The starting design was a nanobody (VHH) modelled against a largely helical face of a DUF7344 domain-containing protein from Halostella.

Target sequence: MTVRNALHAGVRDIPGERTMDELFDVLSHRYRRHALVALRNRDGPTALADLAVDVAERETDEPSDENLKELAREIEISLYHVHVPKLADAEFVEFDRDRNTVRIHDGTTQSV

Starting nanobody: QVQLVESGGGLVQPGGSLRLSCAASGSLSSDHLVGWYRQAPGEQRESVASMLDPDIAIYADSVKGRFTISRDNAKNTVALQMNSLKPEDTAVYYCHALDDVRGRRYDYWGQGTQVTVSS

Predicted structure:
Amino acid sequence: MTVRNALHAGVRDIPGERTMDELFDVLSHRYRRHALVALRNRDGPTALADLAVDVAERETDEPSDENLKELAREIEISLYHVHVPKLADAEFVEFDRDRNTVRIHDGTTQSV
Amino acid sequence: QVQLVESGGGLVQPGGSLRLSCAASGSLSSDHLVGWYRQAPGEQRESVASMLDPDIAIYADSVKGRFTISRDNAKNTVALQMNSLKPEDTAVYYCHALDDVRGRRYDYWGQGTQVTVSS
């Protein structure tokens, strides 16, 4: 069963339409979920490094300053190379590679 | 660990409405992707709706505009409002929650609740 991207109700079909299973897979990774939640709490573009800190803070129960910095650096690398591209391809976010910023994709308030 | 228990299923006429509820026995947080699946006789289980938060939800095309997923993390509940029901919506509906702990994926399922849409 092919499903349309629910983030943009009424969007016309285009080649490469994503299925419900594909959208679920994008949302199935905790870094991507943490990133989306963090971005929903911000108004406008967020620096990738700042987003990585937000995600890192959700990953640990007892952060120290040094452990948090190291984790955030590792997360930033994976956000840049893997997770933000996946989120952007699924139209959950917009990635500005020149400014290295991310924001929630402009869509209806009904869906991300 | 999260344990899920569904309720609210039943028999309804076409065009009618039902509200399914799912009670979770652990804390639900913004980190959990929650959702509803359904399985009709002879069919594979299919995703109906999934939600991360009120502004981040996805729906199967077959239910868009008719079904609404919601969650209340303080009450550890997930709900599915089903309006304009059709015979094709007849299925067992399962509550689902997905969590990742230290890189391992955990899927939690309820026992299911029957929804029957028939004249």

Residues are numbered sequentially along each chain, not by an antibody scheme. All structures and changes in binding were computed, and none has been tested by experiment.

Binder I58 in CDR2 rested on a hydrophobic patch formed by target M20, L23, F24, L27 and F92, parts of which also met binder L33, S47, H96 and L98. Binder L52 and I56 lay against target L36. Two binder aspartates formed salt bridges, D55 with target R40 and D100 with target R33.

## Variant 1: L52R

The CDR2 edit L52R sharply reduced predicted binding relative to the starting design. The leucine had lain against target R33, L36 and V37, whereas the variant could not be placed reliably. A long cationic side chain probably suited neither the nonpolar surface nor the neighbouring arginine.

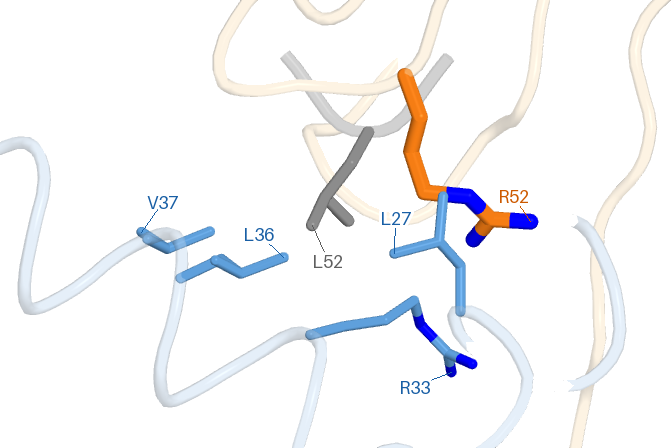
L52R beside target L27, R33, L36 and V37, with the old side chain gray, the new one orange and target residues blue. Only one of the repeated predictions is pictured each time, with dashes for its possible hydrogen bonds; the text follows the consensus of the predictions, so the two can differ.

## Variant 2: S30N

With S30N in CDR1, the design scored far below the parent. The serine had grazed target V37 and R58; the asparagine made no lasting contact, and binder I58 lost target F24. These small changes did not readily explain so large a drop.

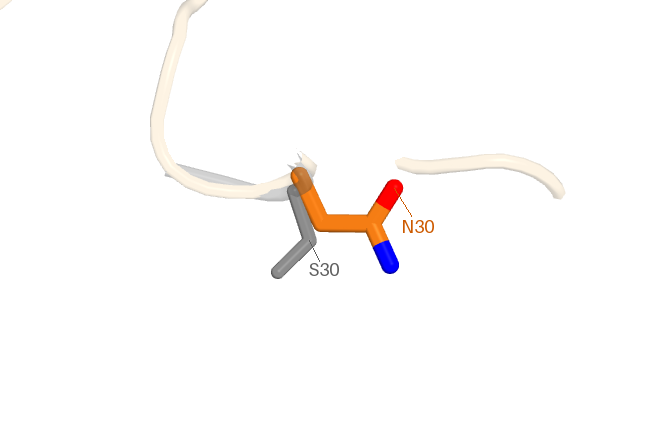
S30N, with the old binder superimposed on the new pose.

## Variant 3: H32Y/V101T

H32Y/V101T improved predicted binding and became the parent. In CDR3, T101 met target R30, where the valine had had no stable partner, while CDR1 position 32 made no steady contact before or after. The pose shifted, bringing binder L33, I56 and D100 against target R33, V37 and H29, respectively. This broader fit may have helped, but neither edit was tested alone.

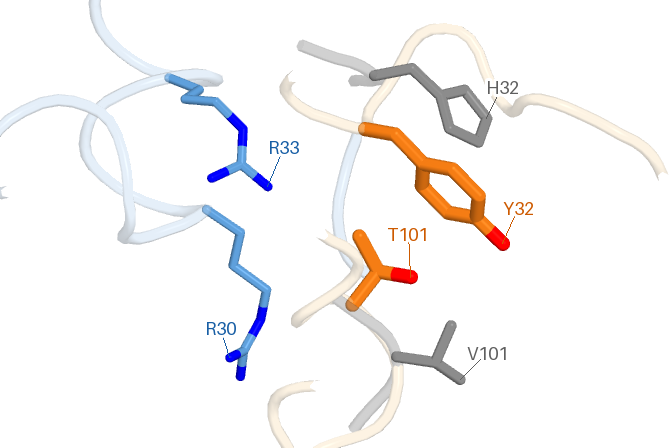
V101T and H32Y with target R30 and R33.

## Variant 4: D31F/L98V

Predicted binding was greatly reduced by D31F/L98V. In CDR1, D31 had formed a salt bridge with target R58 and a backbone hydrogen bond to target R33; in CDR3, L98 had covered target F24 and S28. Neither replacement engaged the target in the shifted pose. Loss of charge, shorter hydrophobic reach or both could have been responsible.

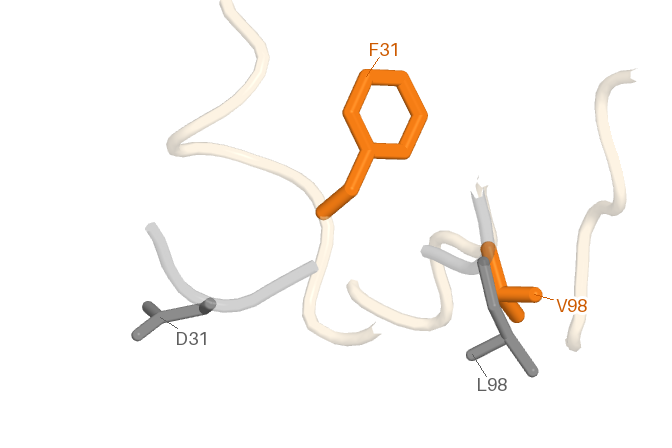
D31F/L98V, with the old binder overlaid on the new pose.

## Variant 5: A57T

A57T, in CDR2, scored below the parent. The alanine had no persistent contact, and the threonine only brushed target F92. As the binder moved, its S47 switched from target M20 to F24, and its L33 lost target F24. The branched side chain may have unsettled the fit over the hydrophobic patch.

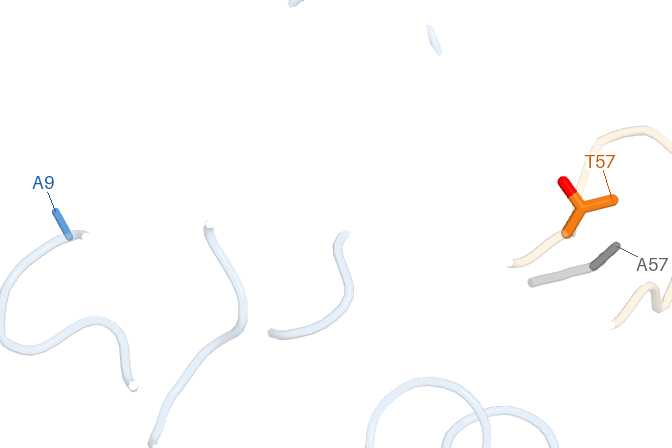
A57T near target A9.

## Variant 6: A57Q/T101K

Combining A57Q and T101K strongly reduced predicted binding. Position 57 still lacked a steady partner, position 101 lost target R30, and binder D31 lost its salt bridge to target R58. Lysine may have been disfavoured near the target's arginines, although the glutamine could also have contributed.

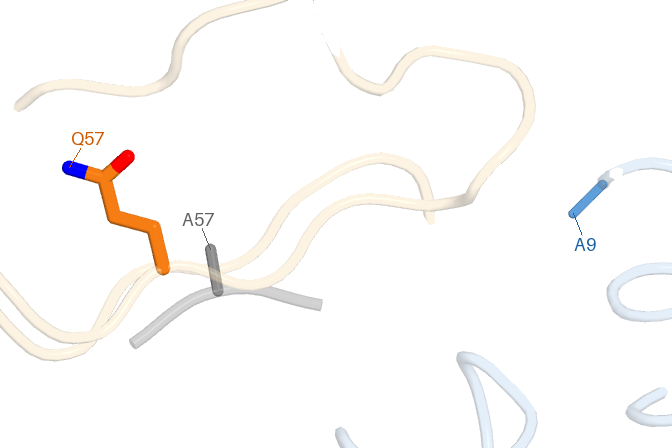
A57Q near target A9.

## Variant 7: H96L/D100N

The CDR3 pair H96L/D100N scored far below the parent, and no dependable pose emerged. Binder H96 had touched target F24, while binder D100 had hydrogen-bonded with target R30 and formed a salt bridge with target R33. Neutral asparagine cannot keep such an ion pair, a plausible cost that could not be separated from that of H96L.

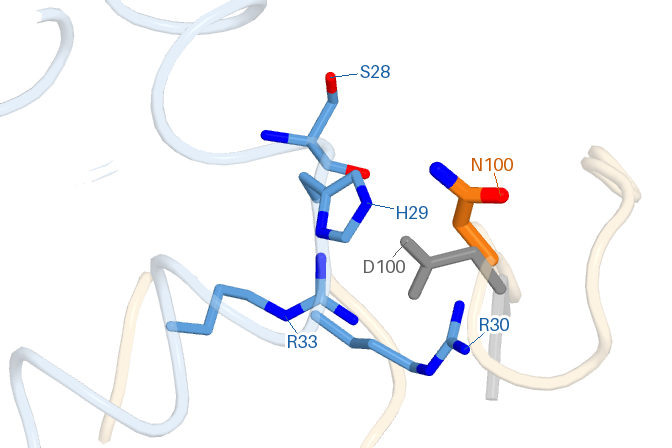
D100N superimposed on the parent's pose, with target S28, H29, R30 and R33.

## Variant 8: S30R

S30R left predicted binding essentially unchanged and was not kept. Where serine had skimmed target R58, arginine placed a like charge nearby at no evident cost. Its tolerance argued against size alone as the reason for the S30N result.

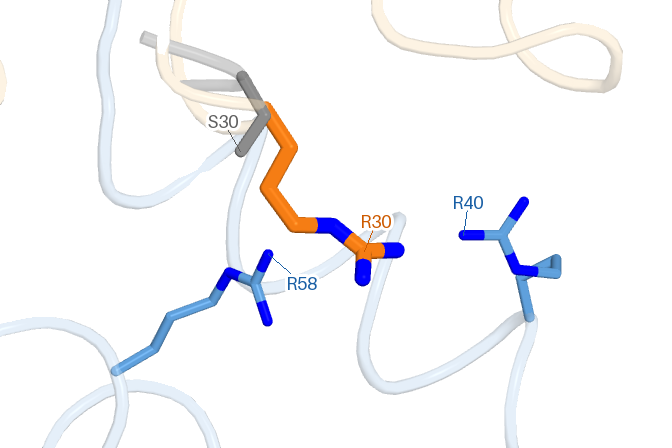
S30R with target R40 and R58.

## Variant 9: D53T

Predicted binding was reduced by D53T in CDR2. The threonine touched target R40 but could not reproduce the aspartate's salt bridge. The pose also moved, costing binder D100 its contact with target H29 and one hydrogen bond to target R30. Both the missing charge and the displacement may have mattered.

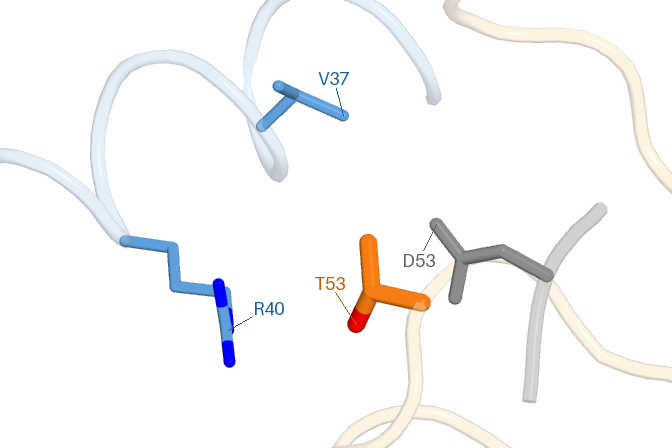
D53T with target V37 and R40.

## Variant 10: L52V

L52V scored above the parent and was carried forward. The leucine had by then contacted only target R33, whereas the valine also reached target L27 in a shifted pose. A compact nonpolar side chain seemed to seat better here, even though binder D53 lost its salt bridge and binder I56 lost target L27 and V37.

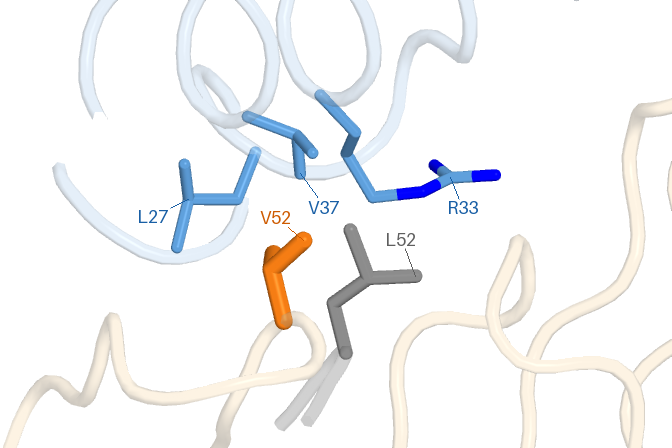
L52V with target L27, R33 and V37.

## Variant 11: L33Y/Y59V

L33Y/Y59V greatly reduced predicted binding and left the binder's placement uncertain. In CDR1, L33 had nestled among target F24, L27 and R33, while Y59 in CDR2 had only grazed target M20. Crowding by the larger, more polar tyrosine at 33 was a plausible cause, but that edit was not isolated.

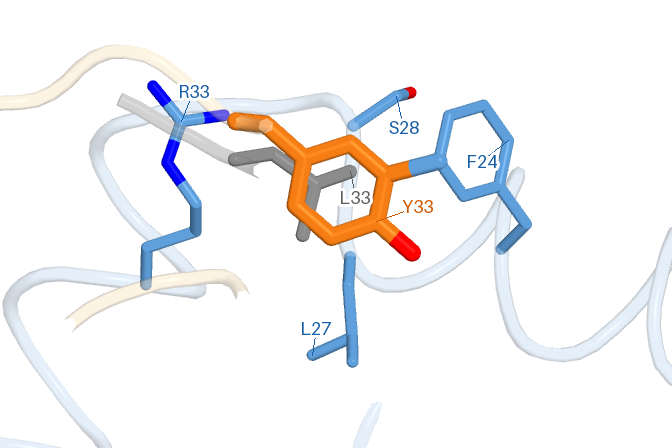
L33Y with target F24, L27, S28 and R33.

## Variant 12: D55G

The CDR2 edit D55G scored about level with the parent, which was retained. Glycine gave up the salt bridge to target R40 but preserved the main-chain hydrogen bond with target Q110. In this background, the side chain appeared dispensable.

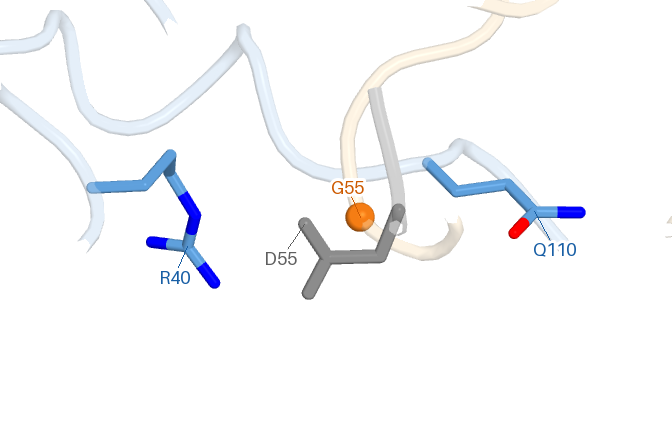
D55G with target R40 and Q110.

## Variant 13: Y59S/L98Y

With Y59S/L98Y, predicted binding was sharply reduced. Position 59 remained marginal, and the tyrosine at 98 met target F24 and S28 as leucine had. However, the pose shifted: CDR1 gained contacts, but binder I58 lost target F24 and F92. The bulkier ring may have displaced the binder, though an effect of Y59S could not be excluded.

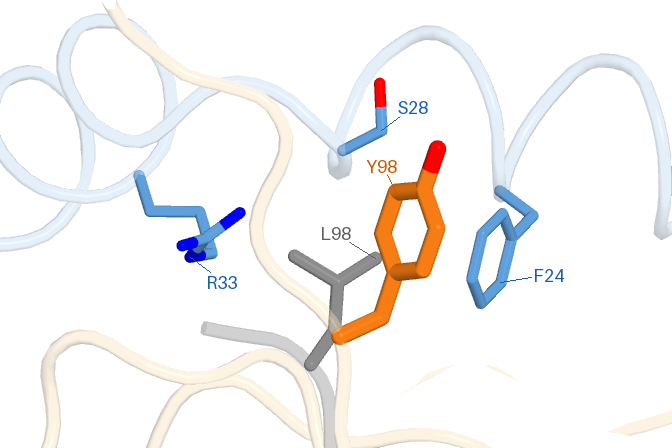
L98Y with target F24, S28 and R33.

## Variant 14: P54D

P54D in CDR2 improved predicted binding and gave the next parent. The proline had made no stable contact, whereas the aspartate formed a salt bridge with target R40. Binder D53 regained its own bridge to that arginine, and the backbone of framework I69 hydrogen-bonded to target Q110. The added negative charge, perhaps helped by a freer backbone, appeared to fit the loop around the arginine.

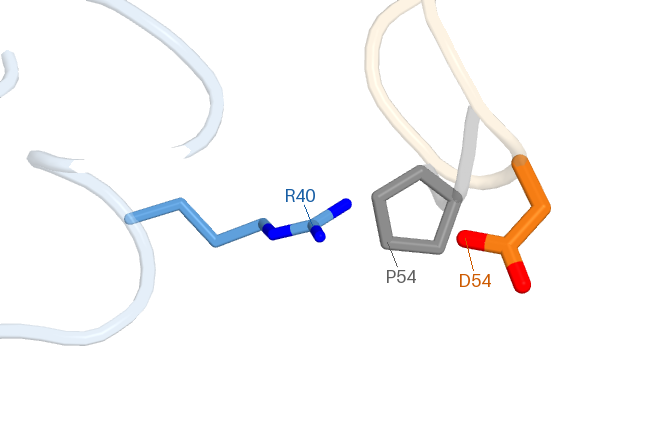
P54D with target R40.

## Variant 15: L98F

L98F scored below the parent. Phenylalanine kept the leucine's contacts with target F24 and S28, but the binder moved, and its D55 and Y59 lost their hydrogen bonds to target Q110. Aromatic bulk here seemed to disturb other parts of the interface.

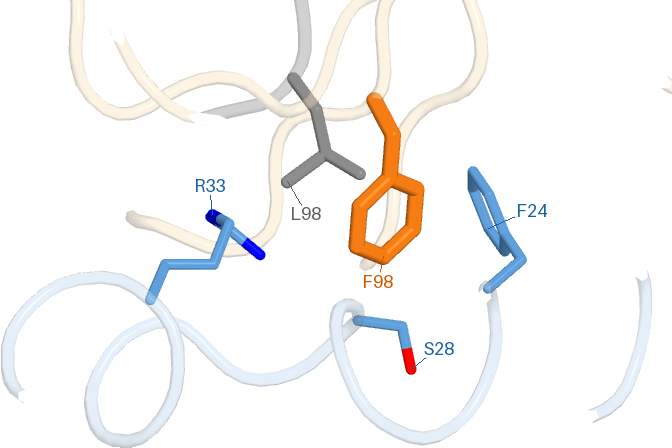
L98F with target F24, S28 and R33.

## Variant 16: D53Q/D55L

D53Q/D55L reduced predicted binding. Both positions traded salt bridges with target R40 for contact with target V37. Binder D54 also lost its bridge, and positions 55 and 59 lost their hydrogen bonds to target Q110. Since D55G had been tolerated earlier, the cost may have come from position 53 or from disturbing the acidic loop as a whole.

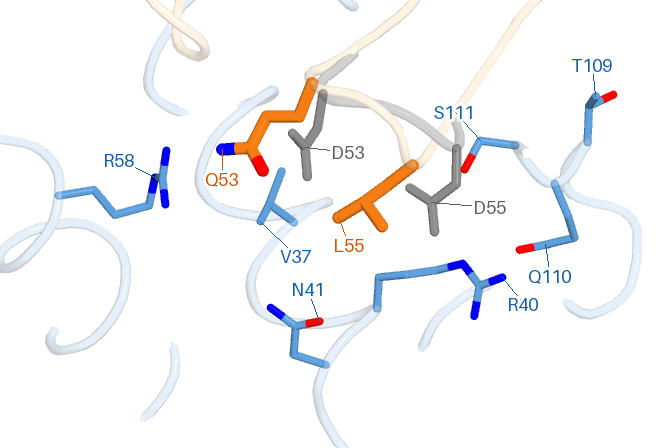
D53Q/D55L with nearby target residues, including V37, R40, T109 and Q110.

## Variant 17: I56L

I56L in CDR2 scored far below the parent. Leucine kept the isoleucine's contacts with target L36 and T109 but not T108. In the altered pose, binder D54 lost its bridge to target R40, and binder Y59 its hydrogen bond to target Q110. Because the two side chains are isomers, branching probably mattered for positioning the loop.

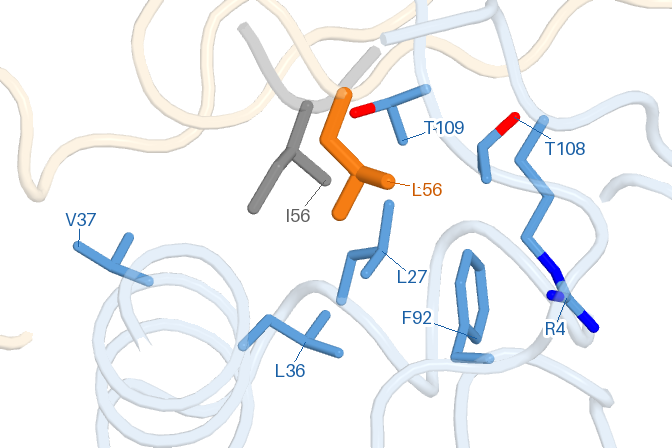
I56L with surrounding target residues, including L36, F92, T108 and T109.

## The resulting design

The best design was variant 14, which carried H32Y/L52V/P54D/V101T. It scored far above the starting design, and its interface was modelled with confidence.

Final nanobody: QVQLVESGGGLVQPGGSLRLSCAASGSLSSDYLVGWYRQAPGEQRESVASMVDDDIAIYADSVKGRFTISRDNAKNTVALQMNSLKPEDTAVYYCHALDDTRGRRYDYWGQGTQVTVSS

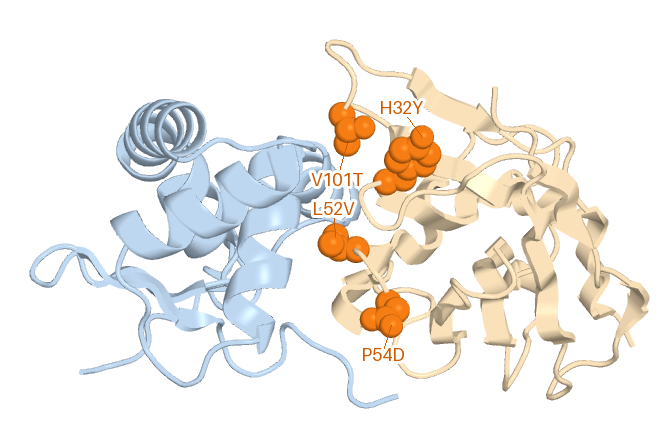
The final complex, with the target pale blue, the binder pale orange and side chains that differ from the start as orange spheres.

The predictions favoured aliphatic side chains of particular shapes on the target's hydrophobic surface: binder L33, I58 and L98 around target F24, a compact V52 by target L27, and I56 against target L36. They also favoured acidic partners for the surrounding arginines, with binder D31 facing target R58, binder D53 and D54 facing target R40, and binder D100 facing target R33, alongside a small, neutral T101 at target R30. Support for binder positions 31, 33, 100 and 101 came from paired edits, and for 58 from contacts alone.

The binder edits to avoid, by these predictions, were arginine at 52, asparagine at 30, leucine at 56, larger residues at 57, aromatic rings at 98 and loss of the charge at 53. Overall, the models preferred a snug nonpolar centre bordered by carboxylates directed at the target's arginines.